Client: Which surface of this bacterial acyl carrier protein does my antibody Fv cover?

Target: MDSVDFLARIADALDYDGKLVKGQNLEEIDVWDSLGILSIVELLEEMGVEVDINTINNLKTTDDLIAVAGNVIHE

Starting design: VH: EVQLQQSGAELVKPGASVKLSCKASGYTSTNLIIHWVKQRPGRGLEWIGRIFLDVGHTKYNEKFKSKATLTVDKPSSTAYMQLSSLTSEDSAVYYCARRVLGVSSGLDYWGQGTTLTVSS VL: QAVVTQESALTTSPGETVTLTCRSSTGAVTDGYRVNWVQEKPDHLFTGLIGGTSNRMPGVPARFSGSLIGNKAALTITGAQTEDEAIYFCALAYNPRWVFGGGTKLTVL

Here is the predicted structure of the unmutated complex.
């Protein structure tokens, strides 16, 4: 999948009403909280990306999320 | 030993509501997810939704959002599914199944199923 | 809306290798989607076999393996046994939704 499709799936997992774009600060997203982070770990594992909750909790931007997804993302 | 024990068979009237239960035992993880699945003969399996047992966060299949309500009682490690406004289309066997984040990427253990019959 | 397609029925013999496949209507299964395989035996006995496309769950016999073949997911039973006669479902996670295939009835004669 490309990064646009990936961020759309992230927004859906968070129940976020807006559009996520590259370079966006995660702390400015009201649904980026402990429940949202669990849903992101769930989504990433469904994509075959094993991560722990602390790794996701420490991310700062949507670019960091794209980087964690690794090989799943191909532009 | 991991077990998912579901509540017994239900016979109910159209228009009523029913609350099915799924008790998880033999687990030690805090990241337990309970999924609910509907099985009707010839109709295969339909995913209803899932809930995190510890925190109660839910996701639903859009088809079931107005039919099913998932809840948890964390002290008893029990997940519940309430089905409302019952019709004959709701007659099925309902399963709970578990997933544990960081341990398994799939539904490893399944409950025995609860048969729901909606008849007038 | 995704449709997950499986063979309706397959027949094998004890000791043979059989492969069940799982296909999605929305594209190749290899493109960021993980597959689960579940076994249903008589009297509604469901057991998880494979998660994350290839990860065998604890207690599942080594003759069961999951893989990707072309644009499909596959469950392979190497040296099928008579107790492997069952219905096998695959499931794809399309967060927030999980979609099950129609199931493959495996007969072992």
């Amino acid at each position: 999948m490309d990064s646009v499709d990936f961020l759309a799936r992230i927004a859906d997992a968070l129940d976020y009403d807006g559009k996520l774009v590259k370079g966006q600060n995660l702390e400015e997203i009201d649904v980026w909280d402990s429940l949202g982070i669990l849903s992101i770990v769930e989504l990433l594992e469904e994509m075959g990306v094993e991560v722990d909750i602390n790794t996701i909790n420490n991310l700062k931007t949507t670019d960091d999320l794209i980087a964690v997804a690794g090989n799943v993302i191909h532009e | 030993e991991v077990q998912l024990q579901q509540s017994g068979a239900e016979l109910v009237k159209p228009g009523a509501s029913v609350k099915l239960s799924c008790k998880a035992s033999g687990y030690t993880s805090t990241n337990l997810i309970i999924h609910w699945v509907k099985q009707r003969p010839g109709r295969g399996l339909e995913w209803i939704g899932r809930i995190f047992l510890d925190v109660g966060h839910t996701k639903y299949n859009e088809k079931f959002k107005s039919k099913a309500t998932l809840t948890v009682d964390k002290p008893s490690s029990t997940a519940y599914m309430q089905l409302s406004s019952l019709t004959s289309e709701d007659s099925a066997v309902y399963y709970c199944a578990r997933r544990v984040l960081g341990v398994s990427s799939g539904l490893d253990y399944w409950g025995q199923g609860t048969t729901l019959t909606v008849s007038s | 809306q995704a449709v997950v397609t499986q063979e309706s029925a397959l027949t094998t013999s004890p000791g043979e290798t059989v492969t069940l496949t799982c296909r999605s209507s929305t594209g190749a299964v290899t493109d960021g989607y993980r597959v689960n395989w579940v076994q249903e035996k008589p009297d509604h006995l469901f057991t998880g076999l494979i998660g994350g496309t290839s990860n065998r769950m604890p207690g599942v016999p080594a003759r069961f393996s999951g893989s990707l073949i072309g644009n499909k997911a596959a469950l392979t039973i190497t040296g099928a046994q008579t107790e492997d006669e069952a219905i096998y479902f695959c499931a794809l996670a399309y967060n927030p939704r999980w979609v099950f295939g129609g199931g493959t009835k495996l007969t072992v004669l």

Consultant: A mostly helical, acidic face. The target's Glu42, Glu45 and Glu46 lie beside hydrophobic Leu35, Leu38 and Leu43, with Asp12 and Asp15 to one side. Numbering is sequential along each chain, and binder residues are marked heavy or light. All structures and binding effects here are computed from modelled interfaces, not measured.

Client: The first round pairs heavy p.Ile33Lys with light p.Tyr33Asp. The isoleucine packs on Glu42; the tyrosine grazes Arg9 and Glu46. What does that do to binding?

Consultant: Predicted binding weakens, and no reliable pose emerges. Both swaps put charges near glutamates, but their effects cannot be separated.

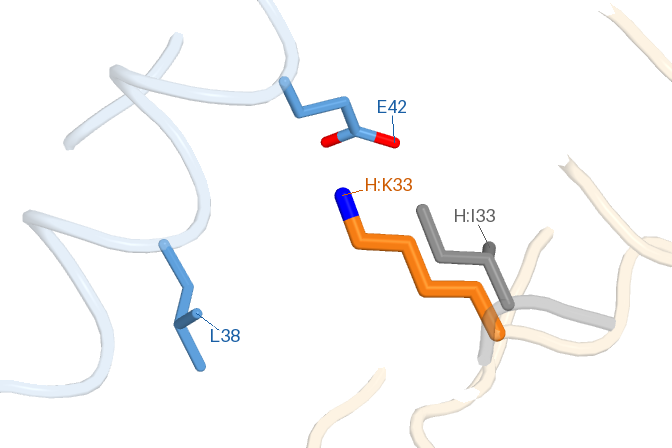
Heavy p.Ile33Lys near Leu38 and Glu42, overlaid on the earlier pose, with the old side chain gray, the new one orange and target residues blue. Dashes in these pictures mark polar contacts in a single prediction; the discussion ignores those that don't recur across predictions.

Client: Heavy p.Arg50Asn replaces a salt bridge partner of Glu42. The predicted effect?

Consultant: Decline. The pose becomes uncertain, probably because short, neutral asparagine cannot replace that charge pairing.

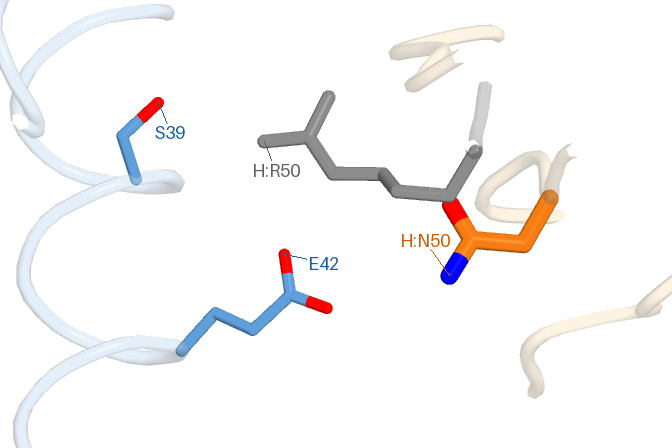
Heavy p.Arg50Asn with the target's Ser39 and Glu42.

Client: Light p.Gly32Ser alters a glycine skimming Met1, Arg9, Glu46, Met47 and Val72. Weaker or stronger?

Consultant: Weaker, the predictions suggest, with no dependable placement. Such faint contacts do not explain why.

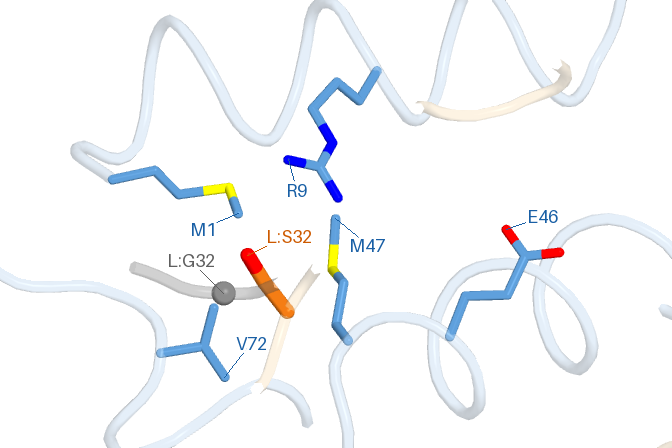
Light p.Gly32Ser near Arg9, Glu46 and Met47, overlaid on the earlier pose.

Client: Heavy Arg99 forms salt bridges with Glu45 and Glu46, and light Asn95 rests on Leu43. With heavy p.Arg99Leu and light p.Asn95Gly, would binding strengthen?

Consultant: No, it is predicted to weaken, and the pose is unresolved. Leucine offers the glutamates nothing polar, though losing the asparagine may also matter.

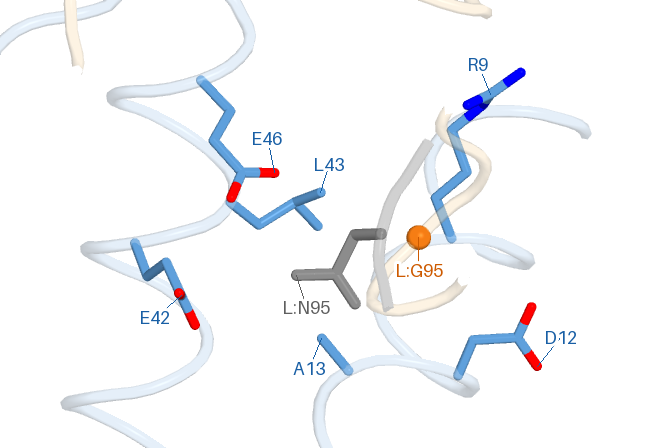
Light p.Asn95Gly with the target's Glu42, Leu43 and Glu46.

Client: Is light p.Asn95Asp alone, at that Leu43 contact, affinity-enhancing or reducing?

Consultant: Expected to be reducing. No convincing complex forms; the nearby acidic residues plausibly repel the added negative charge.

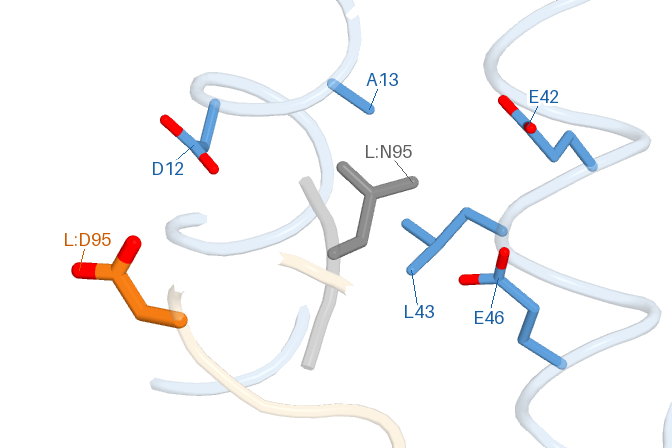
Light p.Asn95Asp near Asp12, Leu43 and Glu46, overlaid on the earlier pose.

Client: Heavy Asn31 brushes Leu38 and Ile53, light Asp31 hydrogen-bonds to His74, and light Tyr33 grazes Arg9 and Glu46. How would heavy p.Asn31Arg with light p.Asp31Asn and p.Tyr33Phe change engagement?

Consultant: Predicted engagement weakens, without a settled pose. Arginine may suit those hydrophobic neighbours poorly, but any of the swaps could be responsible.

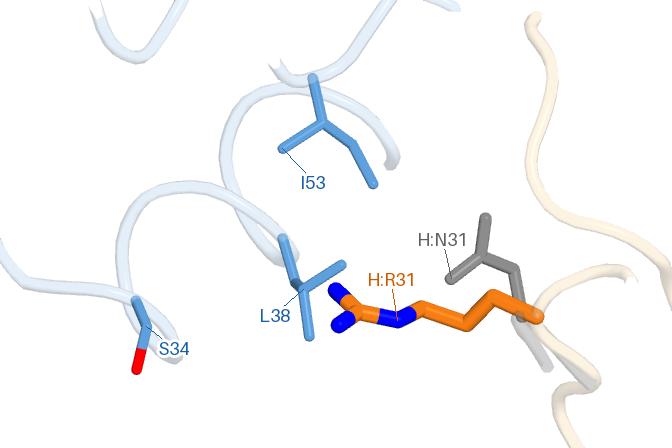
Heavy p.Asn31Arg near Leu38 and Ile53, overlaid on the earlier pose.

Client: What follows from heavy p.Arg99Ile and p.Gly102Ser with light p.Asp31Ser? The arginine pairs with Glu45 and Glu46, the glycine's backbone bonds to Glu45, and the aspartate bonds to His74.

Consultant: Modelled binding becomes weaker, and the placement is unclear. Again a purely hydrophobic residue at heavy 99 faces glutamates, a possible cause that this round does not isolate.

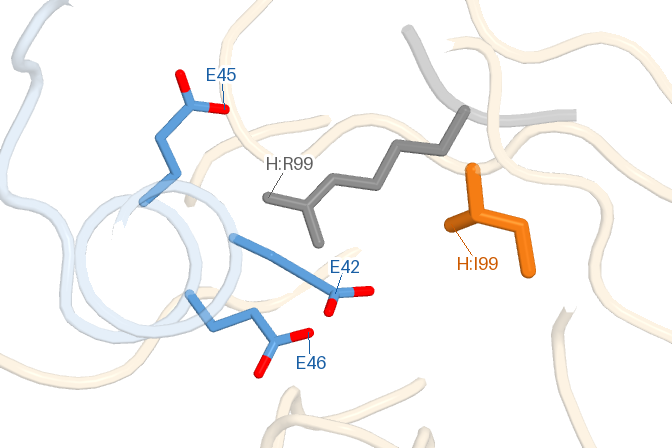
Heavy p.Arg99Ile near Glu42, Glu45 and Glu46, overlaid on the earlier pose.

Client: Heavy p.Ile33Lys and p.Gly102His alter the packing on Glu42 and the backbone bond to Glu45. Your prediction?

Consultant: Decline. There is no trustworthy pose to inspect. Histidine might crowd Glu45, or lysine might fit poorly where isoleucine sat.

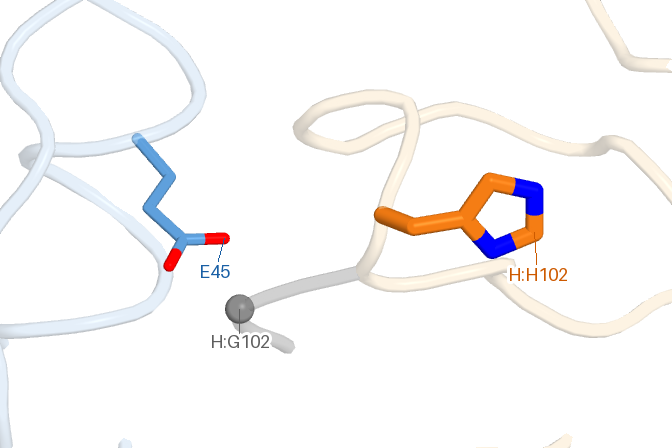
Heavy p.Gly102His beside Glu45, overlaid on the earlier pose.

Client: Heavy Leu101 packs on Glu42. Would heavy p.Leu101Phe bind more weakly or more strongly?

Consultant: More weakly, by prediction, with the pose in doubt. Both residues are hydrophobic, so shape is the likely problem. The starting sequence remains the best design so far.

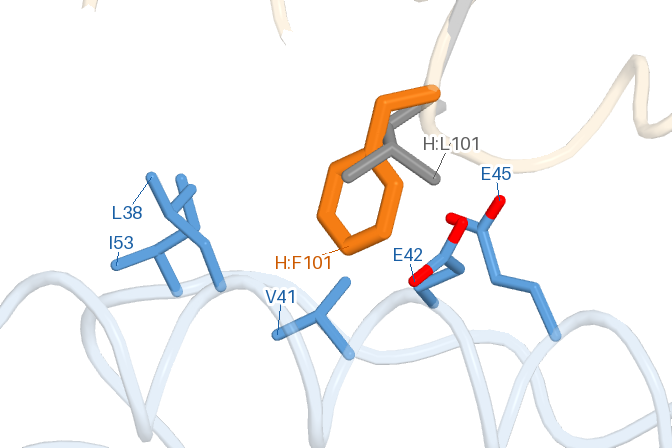
Heavy p.Leu101Phe near Val41, Glu42 and Glu45, overlaid on the earlier pose.

Client: Light Arg34 shares a backbone hydrogen bond with Glu46 and lies against Glu46, Met47 and Gly48. Would light p.Arg34Gly strengthen binding?

Consultant: Yes, predicted binding gets far stronger, and this becomes the best design so far. Glycine only skims Glu46 and Met47, but heavy Arg99 now packs on Glu42 and heavy Ser105 on Glu45. Heavy Val55 loses Leu35, and heavy His57 its bond to Ser39. Removing the bulk may let the heavy chain's third loop settle against the helix.

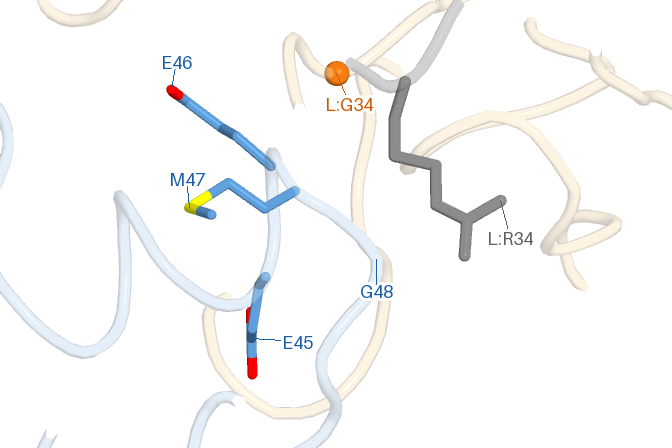
Light p.Arg34Gly with the target's Glu45, Glu46, Met47 and Gly48.

Client: In that design, heavy Leu101 packs on Val41 and Glu42, light Gly32's backbone bonds to Arg9, and light Gly34 skims Glu46 and Met47. Are heavy p.Leu101Asn with light p.Gly32Arg and p.Gly34Phe enhancing or reducing?

Consultant: Expected to be strongly reducing, with no credible pose. Lost hydrophobic packing, repulsion from Arg9 and renewed bulk at light 34 could each contribute.

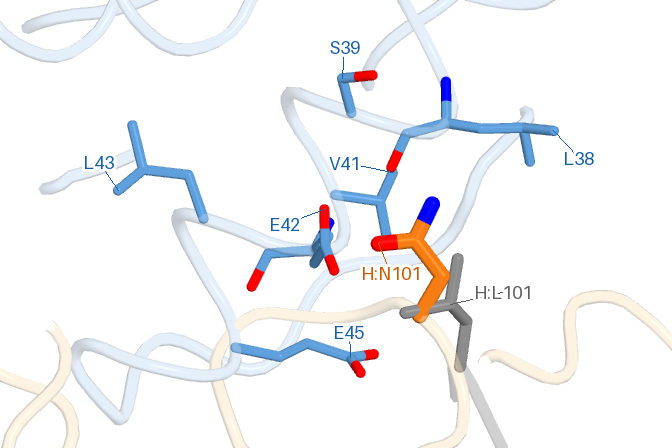
Heavy p.Leu101Asn near Val41, Glu42 and Glu45, overlaid on the earlier pose.

Client: How would heavy p.Leu101Trp with light p.Gly34Ser and p.Gly52Arg change engagement? The leucine sits on Val41 and Glu42; both glycines lie loosely by Glu46 and Met47.

Consultant: Predicted engagement weakens greatly. Tryptophan reaches Val41, Glu45 and Ile53, serine grazes Glu46, and arginine forms a salt bridge with Glu45. However, heavy Arg99 loses its hold on Glu42, and heavy Ser105 leaves Glu45. The larger residues may displace that loop.

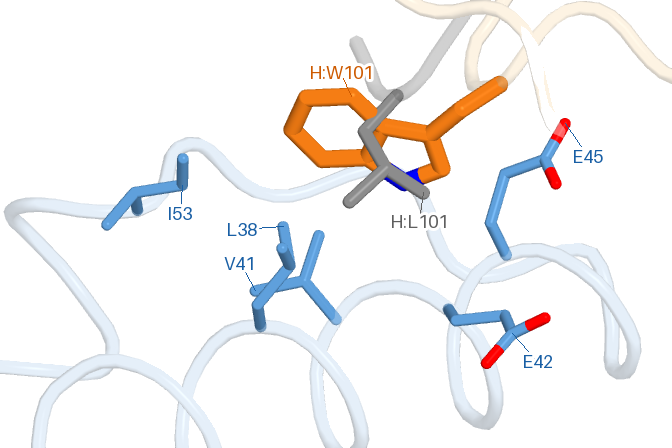
Heavy p.Leu101Trp with the target's Val41, Glu45 and Ile53.

Client: And the consequence of light p.Gly52Lys alone, where glycine just brushes Glu45 through Gly48?

Consultant: Computed binding becomes weaker. Lysine pairs with Glu45 and some hydrogen bonds appear elsewhere, but heavy Arg99 and Ser105 again lose their packing on Glu42 and Glu45. A new salt bridge apparently need not repay the fit it disturbs.

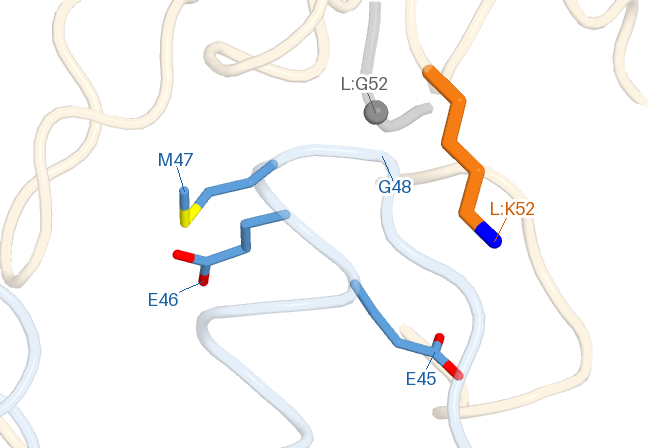
Light p.Gly52Lys with the target's Glu45, Glu46, Met47 and Gly48.

Client: Light p.Gly32Trp replaces the glycine whose backbone bonds to Arg9. The predicted change?

Consultant: None. Tryptophan keeps that bond and packs on Met1, Asp5 and Arg9, while light Tyr94 also meets Arg9. There seems to be room here, but the extra contact earns nothing clear, so the swap is not kept.

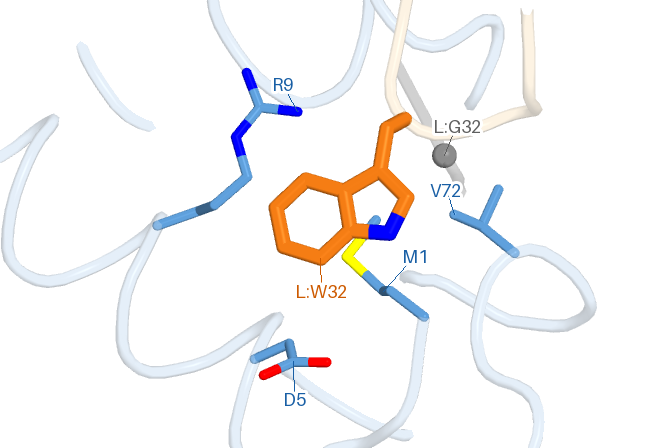
Light p.Gly32Trp with the target's Met1, Asp5 and Arg9.

Client: Heavy Asn31 barely reaches Leu38 and Ile53, and light Asp31 now only grazes Met1 and Arg9. Weaker or stronger with heavy p.Asn31Tyr and light p.Asp31Pro?

Consultant: Stronger, the predictions say, and both swaps join the best design so far. Tyrosine packs on Leu38 and Ile53, a sensible hydrophobic match for its ring. Proline merely brushes Val72 and His74 but might stiffen its loop. Neither can take sole credit.

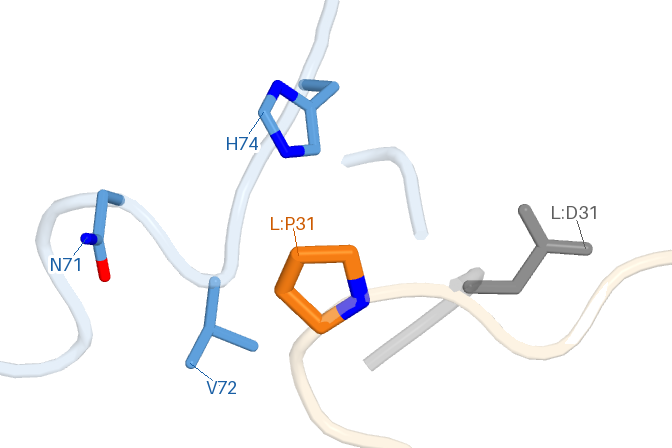
Light p.Asp31Pro near Val72 and His74, with the old binder overlaid on the new pose.

Client: Heavy Arg99 grips Glu42, Glu45 and Glu46, light Gly32 bonds to Arg9, and light Pro96 has no steady contact. Would heavy p.Arg99Tyr with light p.Gly32Ser and p.Pro96Leu strengthen binding?

Consultant: Yes, predicted binding strengthens, and all three are kept. The pose shifts. Tyrosine hydrogen-bonds to Glu45, and serine makes only glancing contacts. Leucine packs on Ala13, Ser39, Glu42 and Leu43, with its backbone bonded to Glu46. Heavy Arg50 and His57 bond to Ser39 and heavy Val55 regains Leu35, while light Trp98 stops packing on Glu46. The leucine's packing may offset the lost salt bridges, but no swap is isolated here, and the serine alone was unfavorable in the starting design.

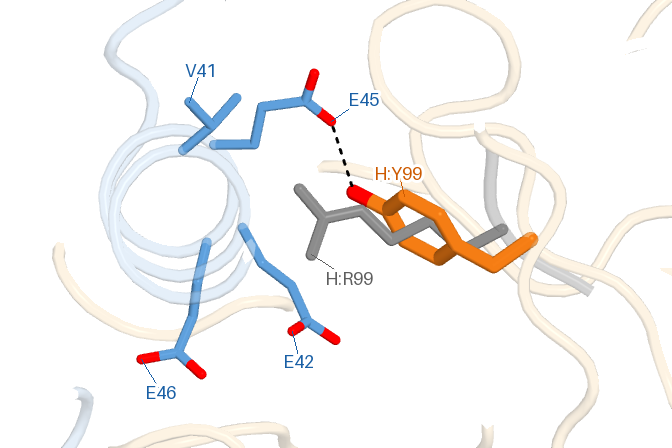
Heavy p.Arg99Tyr with the target's Glu42, Glu45 and Glu46.

Client: Which design is best overall?

Consultant: That one, with a confidently modelled interface and far stronger predicted binding than the start. It carries heavy p.Asn31Tyr and p.Arg99Tyr, and light p.Asp31Pro, p.Gly32Ser, p.Arg34Gly and p.Pro96Leu.

Final design: VH: EVQLQQSGAELVKPGASVKLSCKASGYTSTYLIIHWVKQRPGRGLEWIGRIFLDVGHTKYNEKFKSKATLTVDKPSSTAYMQLSSLTSEDSAVYYCARYVLGVSSGLDYWGQGTTLTVSS VL: QAVVTQESALTTSPGETVTLTCRSSTGAVTPSYGVNWVQEKPDHLFTGLIGGTSNRMPGVPARFSGSLIGNKAALTITGAQTEDEAIYFCALAYNLRWVFGGGTKLTVL

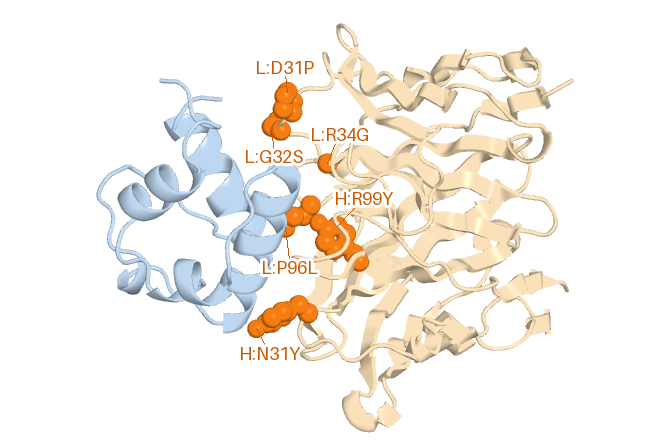
The final complex, with the target pale blue, the binder pale orange and side chains that differ from the start as orange spheres.

Client: So what does this target want from a binder?

Consultant: The predictions favor selective charge pairing: heavy Arg50 with Glu42, heavy Lys59 with Asp15, and light Arg97 with Asp12. Glu45 takes hydrogen bonds from heavy Tyr99 and the Gly102 backbone, so heavy 99 seems to need a polar group but not necessarily a charge. Glu46 is held by backbone bonds from light residues 34 and 94 to 96.

They also favor well-fitted hydrophobic packing: heavy Tyr31 and Phe52 on Leu38, heavy Val55 on Leu35, heavy Ile33 and Leu101 on Glu42, and light Leu96 on Ala13 and Leu43. Glycine at light 34 gives the clearest gain from a single swap.

They argue against bulk at light 34, long basic residues at light 52, aspartate at light 95, and replacing heavy Arg50 or Leu101. On this acidic face, fit appears to matter more than added positive charge.